Student: The target is the BppU N-terminal domain-containing protein from Lactobacillus: MINRIILDLSKKNNSLNEIIRLRQGENNSTEIQATVTANNQVYDLGGSAVELHMKKPDYEVYVEKATINNNEIICKLTSDAVKFAGKATAYFQITNKNSVVTTEDFKLDILPALNPVKKKDPNEPQPIDLQILK

The starting nanobody, numbered sequentially along its chain, is: EVQLVESGGGLVQPGGSLRLSCAASGRNVNSYDMGWFRQAPGKGRELVASITALGLLTYYPDSVEGRFTISRDNAKRMVYLQMNSLRAEDTAVYYCAARLLPPGIPEWAYWGQGTQVTVSS

This is the structural model for those sequences.
């Protein structure tokens, strides 16, 4: 499933990206294709290094290499990224010789599987039974 | 909380080499960009090397380019600075730092206590 989003480098712009929805434990089946904007124009990614930084539902941060194709960020989510059900927030870090910048946040909703793998954060309420009600 | 502890500083002759180590501990430490700063007496802190969380890109100012190499081993939670061809002007306290990124402008939020490097002429 390909999810196309537009992410602005100015954190003051409000993006209307839909929440990316996927199922717990999926591996390389969900792909994000992101266009980055700045000052109302497409931002040239050039030869930058791009990393996905995701705060998972258990509050651990997942970092994944992303690639650039046709000036879009391409990122496939691994099973580690979606190991636990719940809400996640992510951004891309874009780094080159002259700068490091981050995009605005985008959100994911990880739907529970029949046999979920669960790591409990003692500081979090246990999420989730509503999300198995389709 | 991130904690950073430097080691490997000392006295070295001009043209010599040292390898600094930074032991990082705390939640999510492998997700941070890491850097080495230095501060000579009476001067401000100067970034001398940085590396992204996955090691995809490194940065060096012109003053150390080609002489200093930053690396990281995320399995061991270690960051290293290899310093070659040392000069008297490299004499400083060297600090390991971690960069806090989400949700905003990158800033160096965590610092070690520093390790002294002295290059005697």
């Amino acid at each position: 499933m390909i999810n196309r989003i537009i992410l602005d480098l100015s954190k003051k712009n409000n993006s209307l990206n839909e929440i990316i929805r996927l199922r717990q434990g999926e591996n390389n089946s969900t792909e994000i294709q992101a266009t980055v904007t700045a000052n109302n124009q497409v931002y040239d990614l050039g030869g930058s290094a791009v990393e996905l930084h995701m705060k998972k539902p258990d509050y651990e941060v997942y970092v994944e290499k992303a690639t650039i194709n046709n000036n879009e960020i391409i990122c496939k989510l691994t099973s580690d990224a979606v190991k636990f059900a719940g809400k996640a927030t992510a951004y891309f870090q874009i780094t080159n010789k002259n700068s490091v910048v981050t995009t605005e946040d985008f959100k994911l909703d990880i739907l529970p599987a029949l046999n979920p793998v669960k790591k409990k954060d003692p500081n979090e309420p246990q999420p989730i039974d509503l999300q198995i009600l389709k | 909380e991130v904690q950073l502890v430097e080691s490997g500083g000392g006295l070295v002759q001009p043209g010599g080499s040292l390898r600094l180590s930074c032991a990082a501990s705390g939640r999510n430490v492998n997700s941070y960009d890491m850097g080495w700063f230095r501060q000579a007496p009476g001067k401000g802190r100067e970034l001398v090397a940085s590396i992204t969380a996955l090691g995809l890109l490194t940065y060096y100012p012109d003053s150390v380019e080609g002489r200093f190499t930053i690396s990281r081993d995320n399995a061991k939670r270690m960051v290293y600075l290899q310093m070659n061809s040392l000069r008297a002007e490299d004499t400083a306290v060297y600090y390991c730092a971690a960069r806090l990124l989400p949700p905003g402008i990158p800033e160096w939020a965590y610092w070690g206590q520093g390790t002294q490097v002295t290059v005697s002429s």

Tutor: Nothing here rests on measurement; every structure and every effect on binding is predicted.

Student: Binder R27, in CDR1, only grazes target D58, Y59 and E60. Would you expect R27I to loosen the hold on the target?

Tutor: Yes, the predicted hold loosens, and no reliable pose emerges. Arginine's positive charge may suit that acidic stretch despite so little direct contact, and isoleucine cannot supply it.

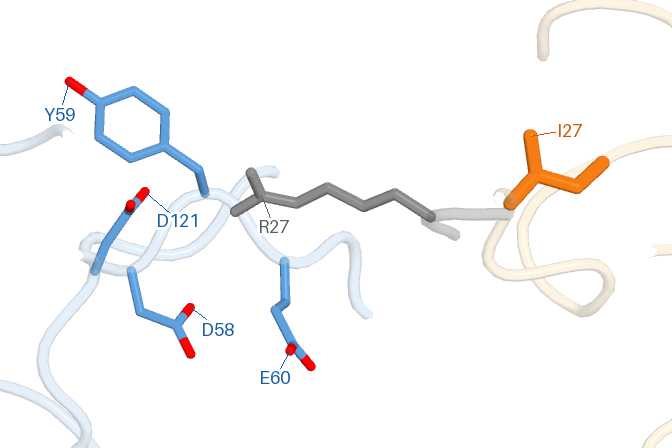
R27I laid onto the earlier pose near target D58, Y59, E60 and D121, with the old side chain gray, the new one orange and target residues blue. Dashes in these pictures mark polar contacts in a single prediction; the description keeps to bonds found in a majority of the models.

Student: In CDR3, P106 rests against target V100. Would P106Q beat the incumbent, our best design so far?

Tutor: Probably not; they come out about even. Glutamine finds no lasting contact, so the proline's packing seems dispensable in this design.

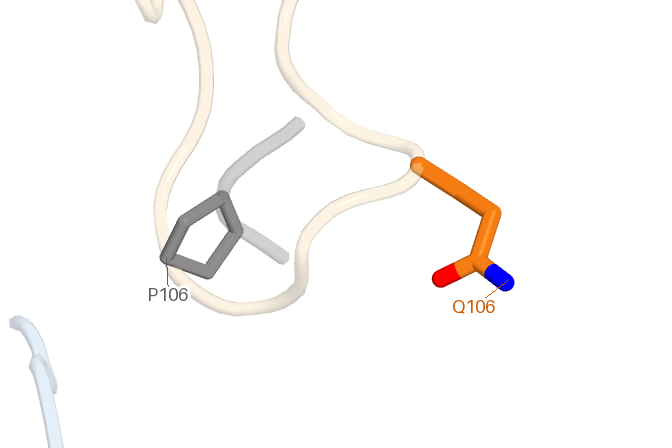
P106Q, with the old binder laid onto the new pose and no target residue close enough to draw.

Student: S31 in CDR1 sits against target V61. After S31A, does the nanobody bind more or less avidly?

Tutor: Apparently neither; predicted binding is about the same. Alanine still meets V61, which suggests the serine hydroxyl adds little.

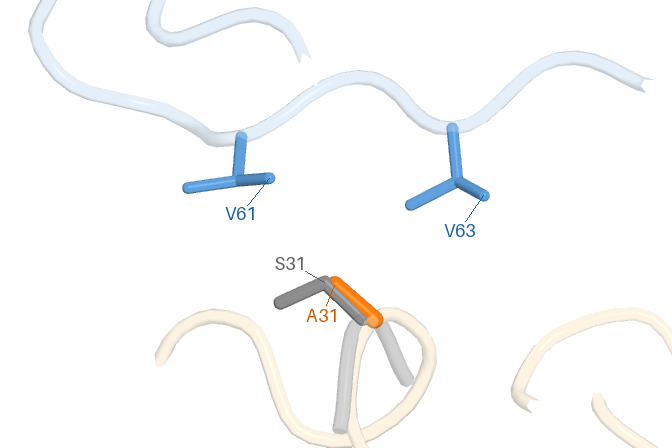
S31A beside target V61 and V63.

Student: L56 in CDR2 leans on target K65. I'm worried L56V might wreck binding. Should I be?

Tutor: Yes, binding is predicted to worsen, with no trustworthy pose. Leucine may fit the greasy stem of that lysine in a way the shorter valine cannot.

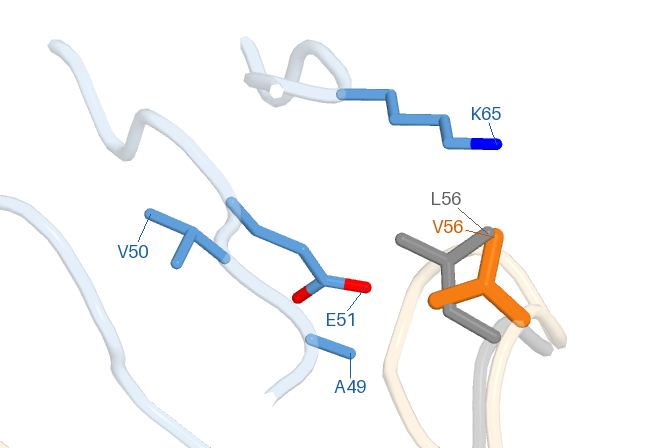
L56V near target A49, V50, E51 and K65.

Student: Also in CDR2, L54 lies against target E51, V63, E64 and K65, its backbone hydrogen-bonding to E51, while L57 touches target T95 and N96. Is L54V/L57I deleterious?

Tutor: Yes, it is predicted to be, and the binder's placement becomes uncertain. Both new side chains branch close to the backbone, which could disturb the loop's fit. L54 has more contacts to lose, but neither change can be blamed individually.

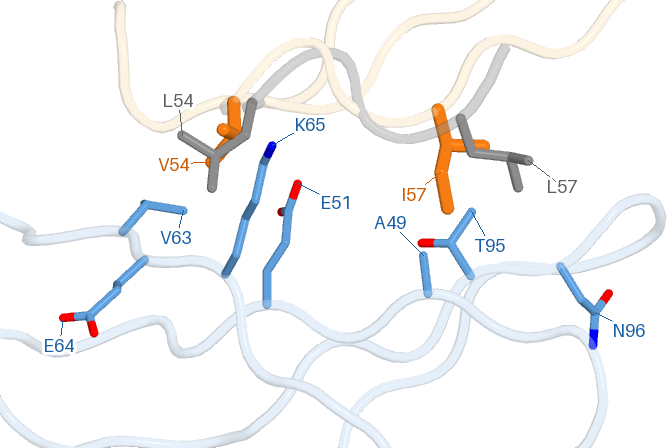
L54V/L57I among target A49, E51, V63, E64, K65, T95 and N96.

Student: D33 in CDR1 hydrogen-bonds to target Q93 but sits near the like charge of target E51. What's the likely effect of D33L?

Tutor: Likely no real change. Leucine gives up the hydrogen bond, removes the repulsion and touches target V100 instead. Those effects may cancel, and the starting design remains the incumbent.

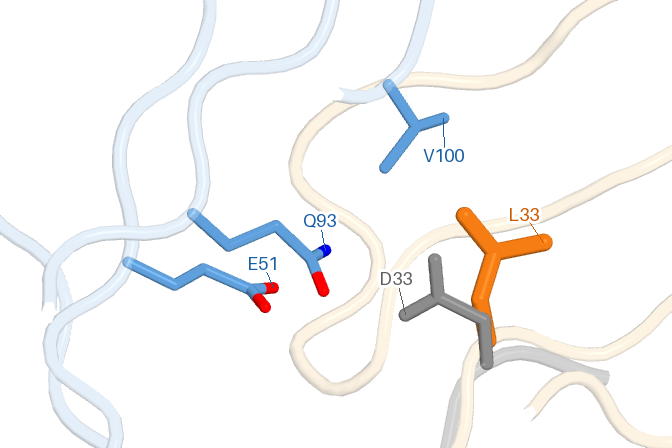
D33L with target E51, Q93 and V100.

Student: P102 in CDR3 lies on target Y91. Would you expect P102T to loosen the hold?

Tutor: No, the modelled hold tightens, making this mutant the incumbent. The threonine has no stable contact itself, but neighboring binder L101 now reaches target V100 and T102. Removing the rigid proline may let the loop settle more closely against the target.

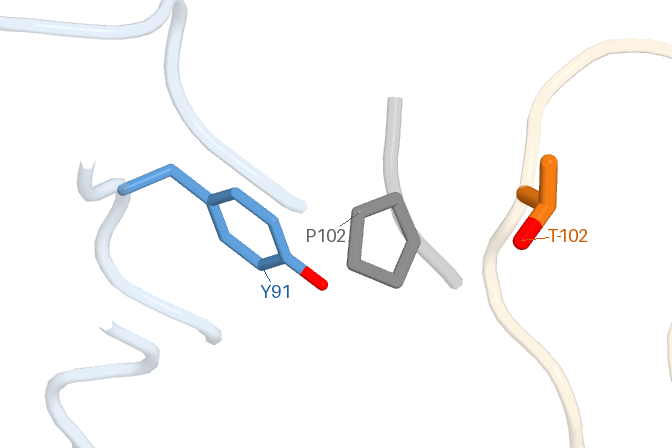
P102T beside target Y91.

Student: Binder L56 now touches both E51 and K65 on the target. If L56Y were built, would it beat the incumbent?

Tutor: Probably not; it is predicted to fall short and has no dependable pose. With both a smaller valine and a larger tyrosine losing ground, this spot seems to prefer leucine's size and shape.

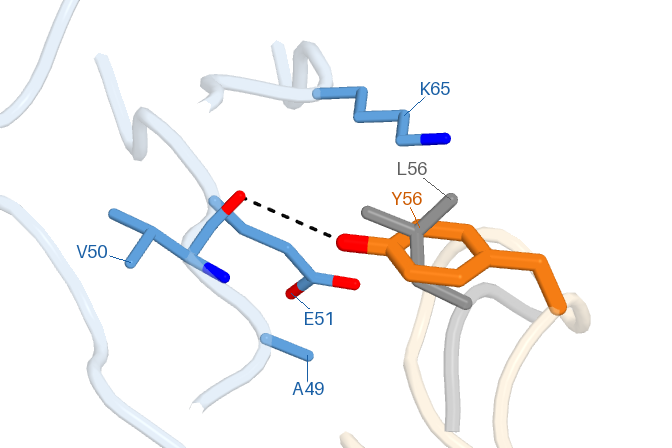
L56Y near target A49, V50, E51 and K65.

Student: Binder S31 contacts target V61, and binder Y59, in CDR2, just brushes target K97. After S31A/Y59N, is binding more or less avid?

Tutor: More avid, by prediction, so both changes carry forward. A31 keeps the V61 contact, while N59 hydrogen-bonds to the backbone of target N96 and packs against K97. The compact amide seems to suit this spot better than the ring. S31A alone made little difference earlier, which points to Y59N, although that change is not tested by itself.

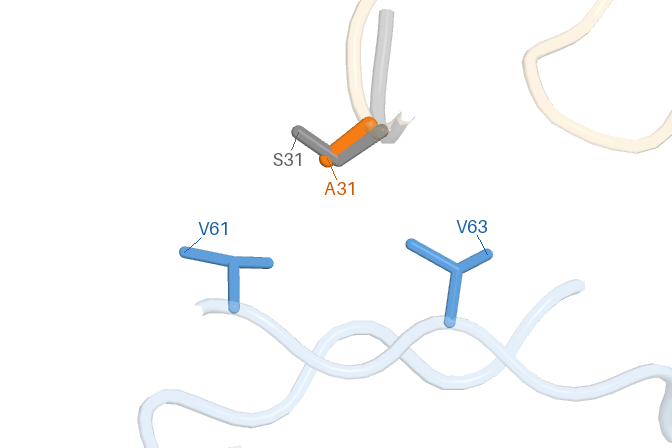
The S31A change of this mutant, with target V61 and V63.

Student: N28 in CDR1 touches target V61 and hydrogen-bonds to its backbone. Should I worry that N28I might wreck binding?

Tutor: Yes, expect weaker binding. Isoleucine still touches V61, but its side chain cannot hydrogen-bond. The polar link to the target strand probably matters more than added hydrophobic surface.

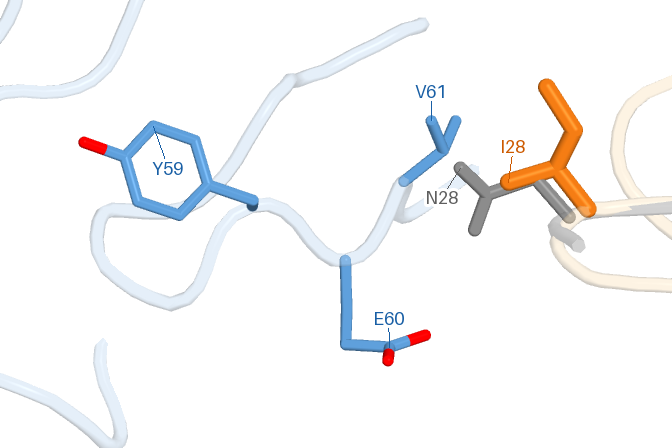
N28I beside target Y59, E60 and V61.

Student: L101 in CDR3 packs against target Q93, V100 and T102. Is L101V deleterious?

Tutor: No, it is predicted to be advantageous, and it joins the incumbent. Valine keeps those contacts, and its backbone gains a hydrogen bond to target Y91. Binder R27 also comes to rest on target Y59. The shorter side chain may let the loop draw nearer while covering the same patch.

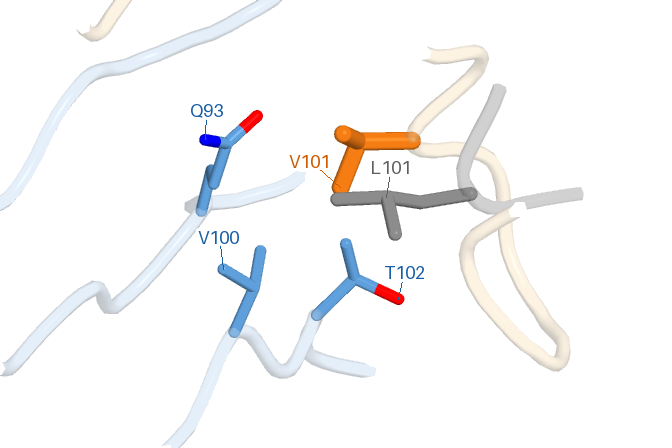
L101V against target Q93, V100 and T102.

Student: Next door, binder L100 makes no consistent contact with the target. What's the likely effect of L100S?

Tutor: Likely no real change, so leucine stays. Serine makes no consistent contact either, suggesting that this side chain contributes little to the interface.

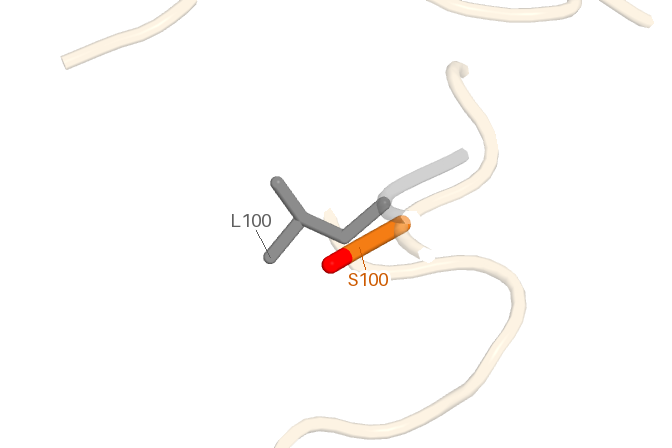
L100S, with no target residue close enough to draw.

Student: Binder P106 still rests on target V100. Would you expect P106Q to loosen the hold in the present incumbent?

Tutor: No, it is predicted to tighten it, and the change is kept. Q106 packs against V100 and hydrogen-bonds to its backbone. Elsewhere, binder L57 gains contact with target A49, and binder T102 with target Y91. The same change was neutral in the starting design; the intervening changes, perhaps those in CDR3, may have brought glutamine within reach of the strand.

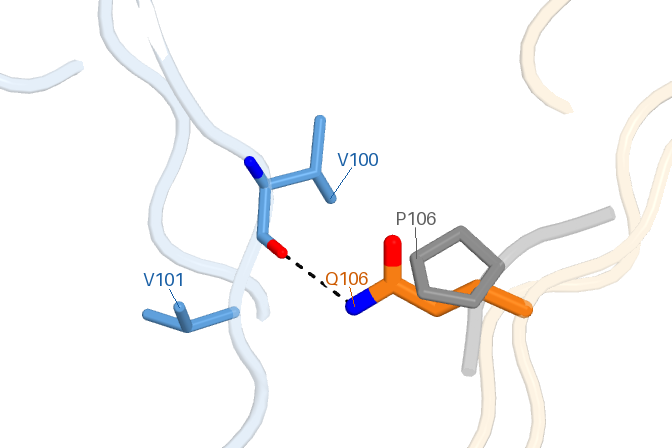
P106Q beside target V100 and V101.

Student: Binder N28 retains its packing and hydrogen bond with target V61. Would an N28D mutant beat the incumbent?

Tutor: Probably not; they are predicted to be about even, so asparagine stays. Aspartate preserves both interactions. Taken with N28I, this suggests the position needs a small hydrogen-bonding side chain, and that a negative charge is tolerated.

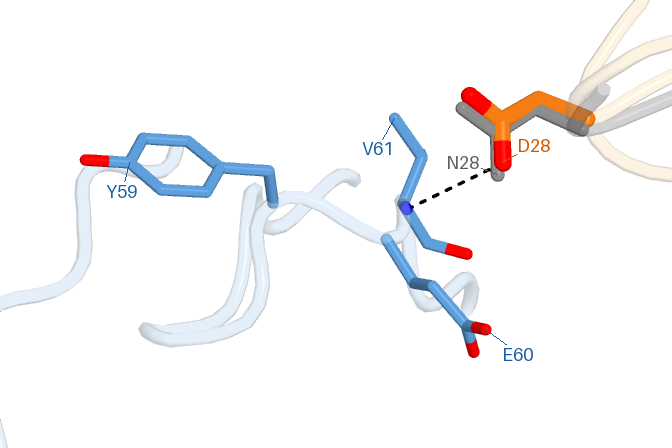
N28D beside target Y59, E60 and V61.

Student: Binder L57 lies against target A49, T95 and N96. After L57K, is binding more or less avid?

Tutor: Apparently neither; computed binding hardly moves, and leucine is retained. Lysine loses A49 but keeps T95 and N96, probably because its long carbon chain can stand in for leucine.

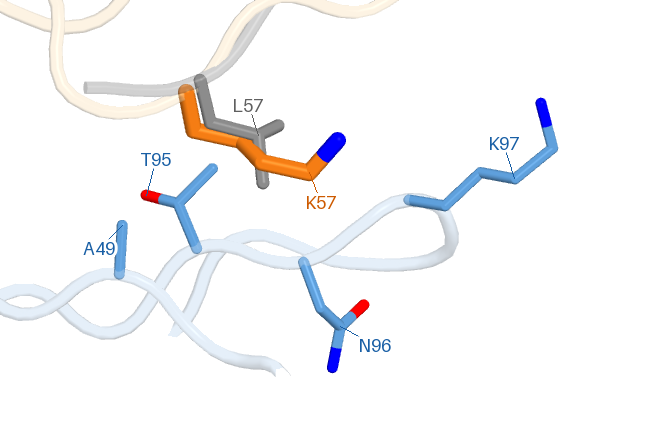
L57K near target A49, T95, N96 and K97.

Student: Which design comes out best overall?

Tutor: The one carrying S31A/Y59N/L101V/P102T/P106Q. It is predicted to bind far better than the start, with a confidently modelled interface: EVQLVESGGGLVQPGGSLRLSCAASGRNVNAYDMGWFRQAPGKGRELVASITALGLLTNYPDSVEGRFTISRDNAKRMVYLQMNSLRAEDTAVYYCAARLVTPGIQEWAYWGQGTQVTVSS

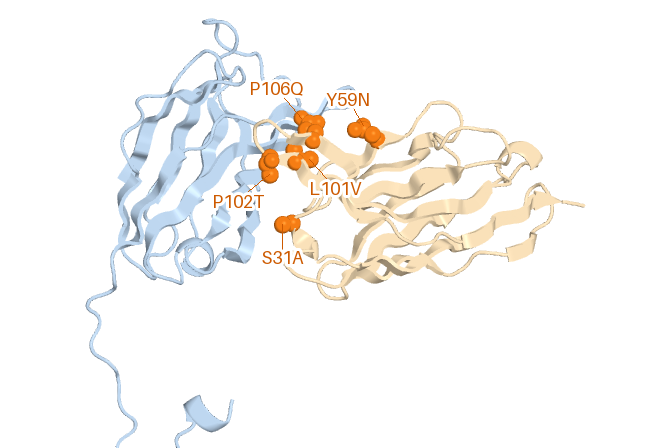
The final complex, with the target pale blue, the binder pale orange and side chains that differ from the start as orange spheres.

Student: So what does this target want from a binder?

Tutor: The predictions favor close packing on its strands, anchored by hydrogen bonds to its backbone. In CDR1, that means asparagine or aspartate at 28 for target V61, and arginine at 27, which ends up hydrogen-bonded to the backbone of target Y59.

In CDR2, they favor keeping leucines at 54 and 56 against target E51 and K65. E51 also takes hydrogen bonds from binder T52 and the backbones of A53 and L54. Asparagine at 59 appears to suit target N96 and K97.

In CDR3, they favor valine at 101 against target Y91, Q93 and V100, threonine over proline at 102, and, with the other changes present, glutamine at 106 to reach the backbone of target V100.

Binder positions 31, 33, 57 and 100 tolerate the single changes tried. The predictions argue against isoleucine at 27 or 28, valine or tyrosine at 56, and the L54V/L57I pair.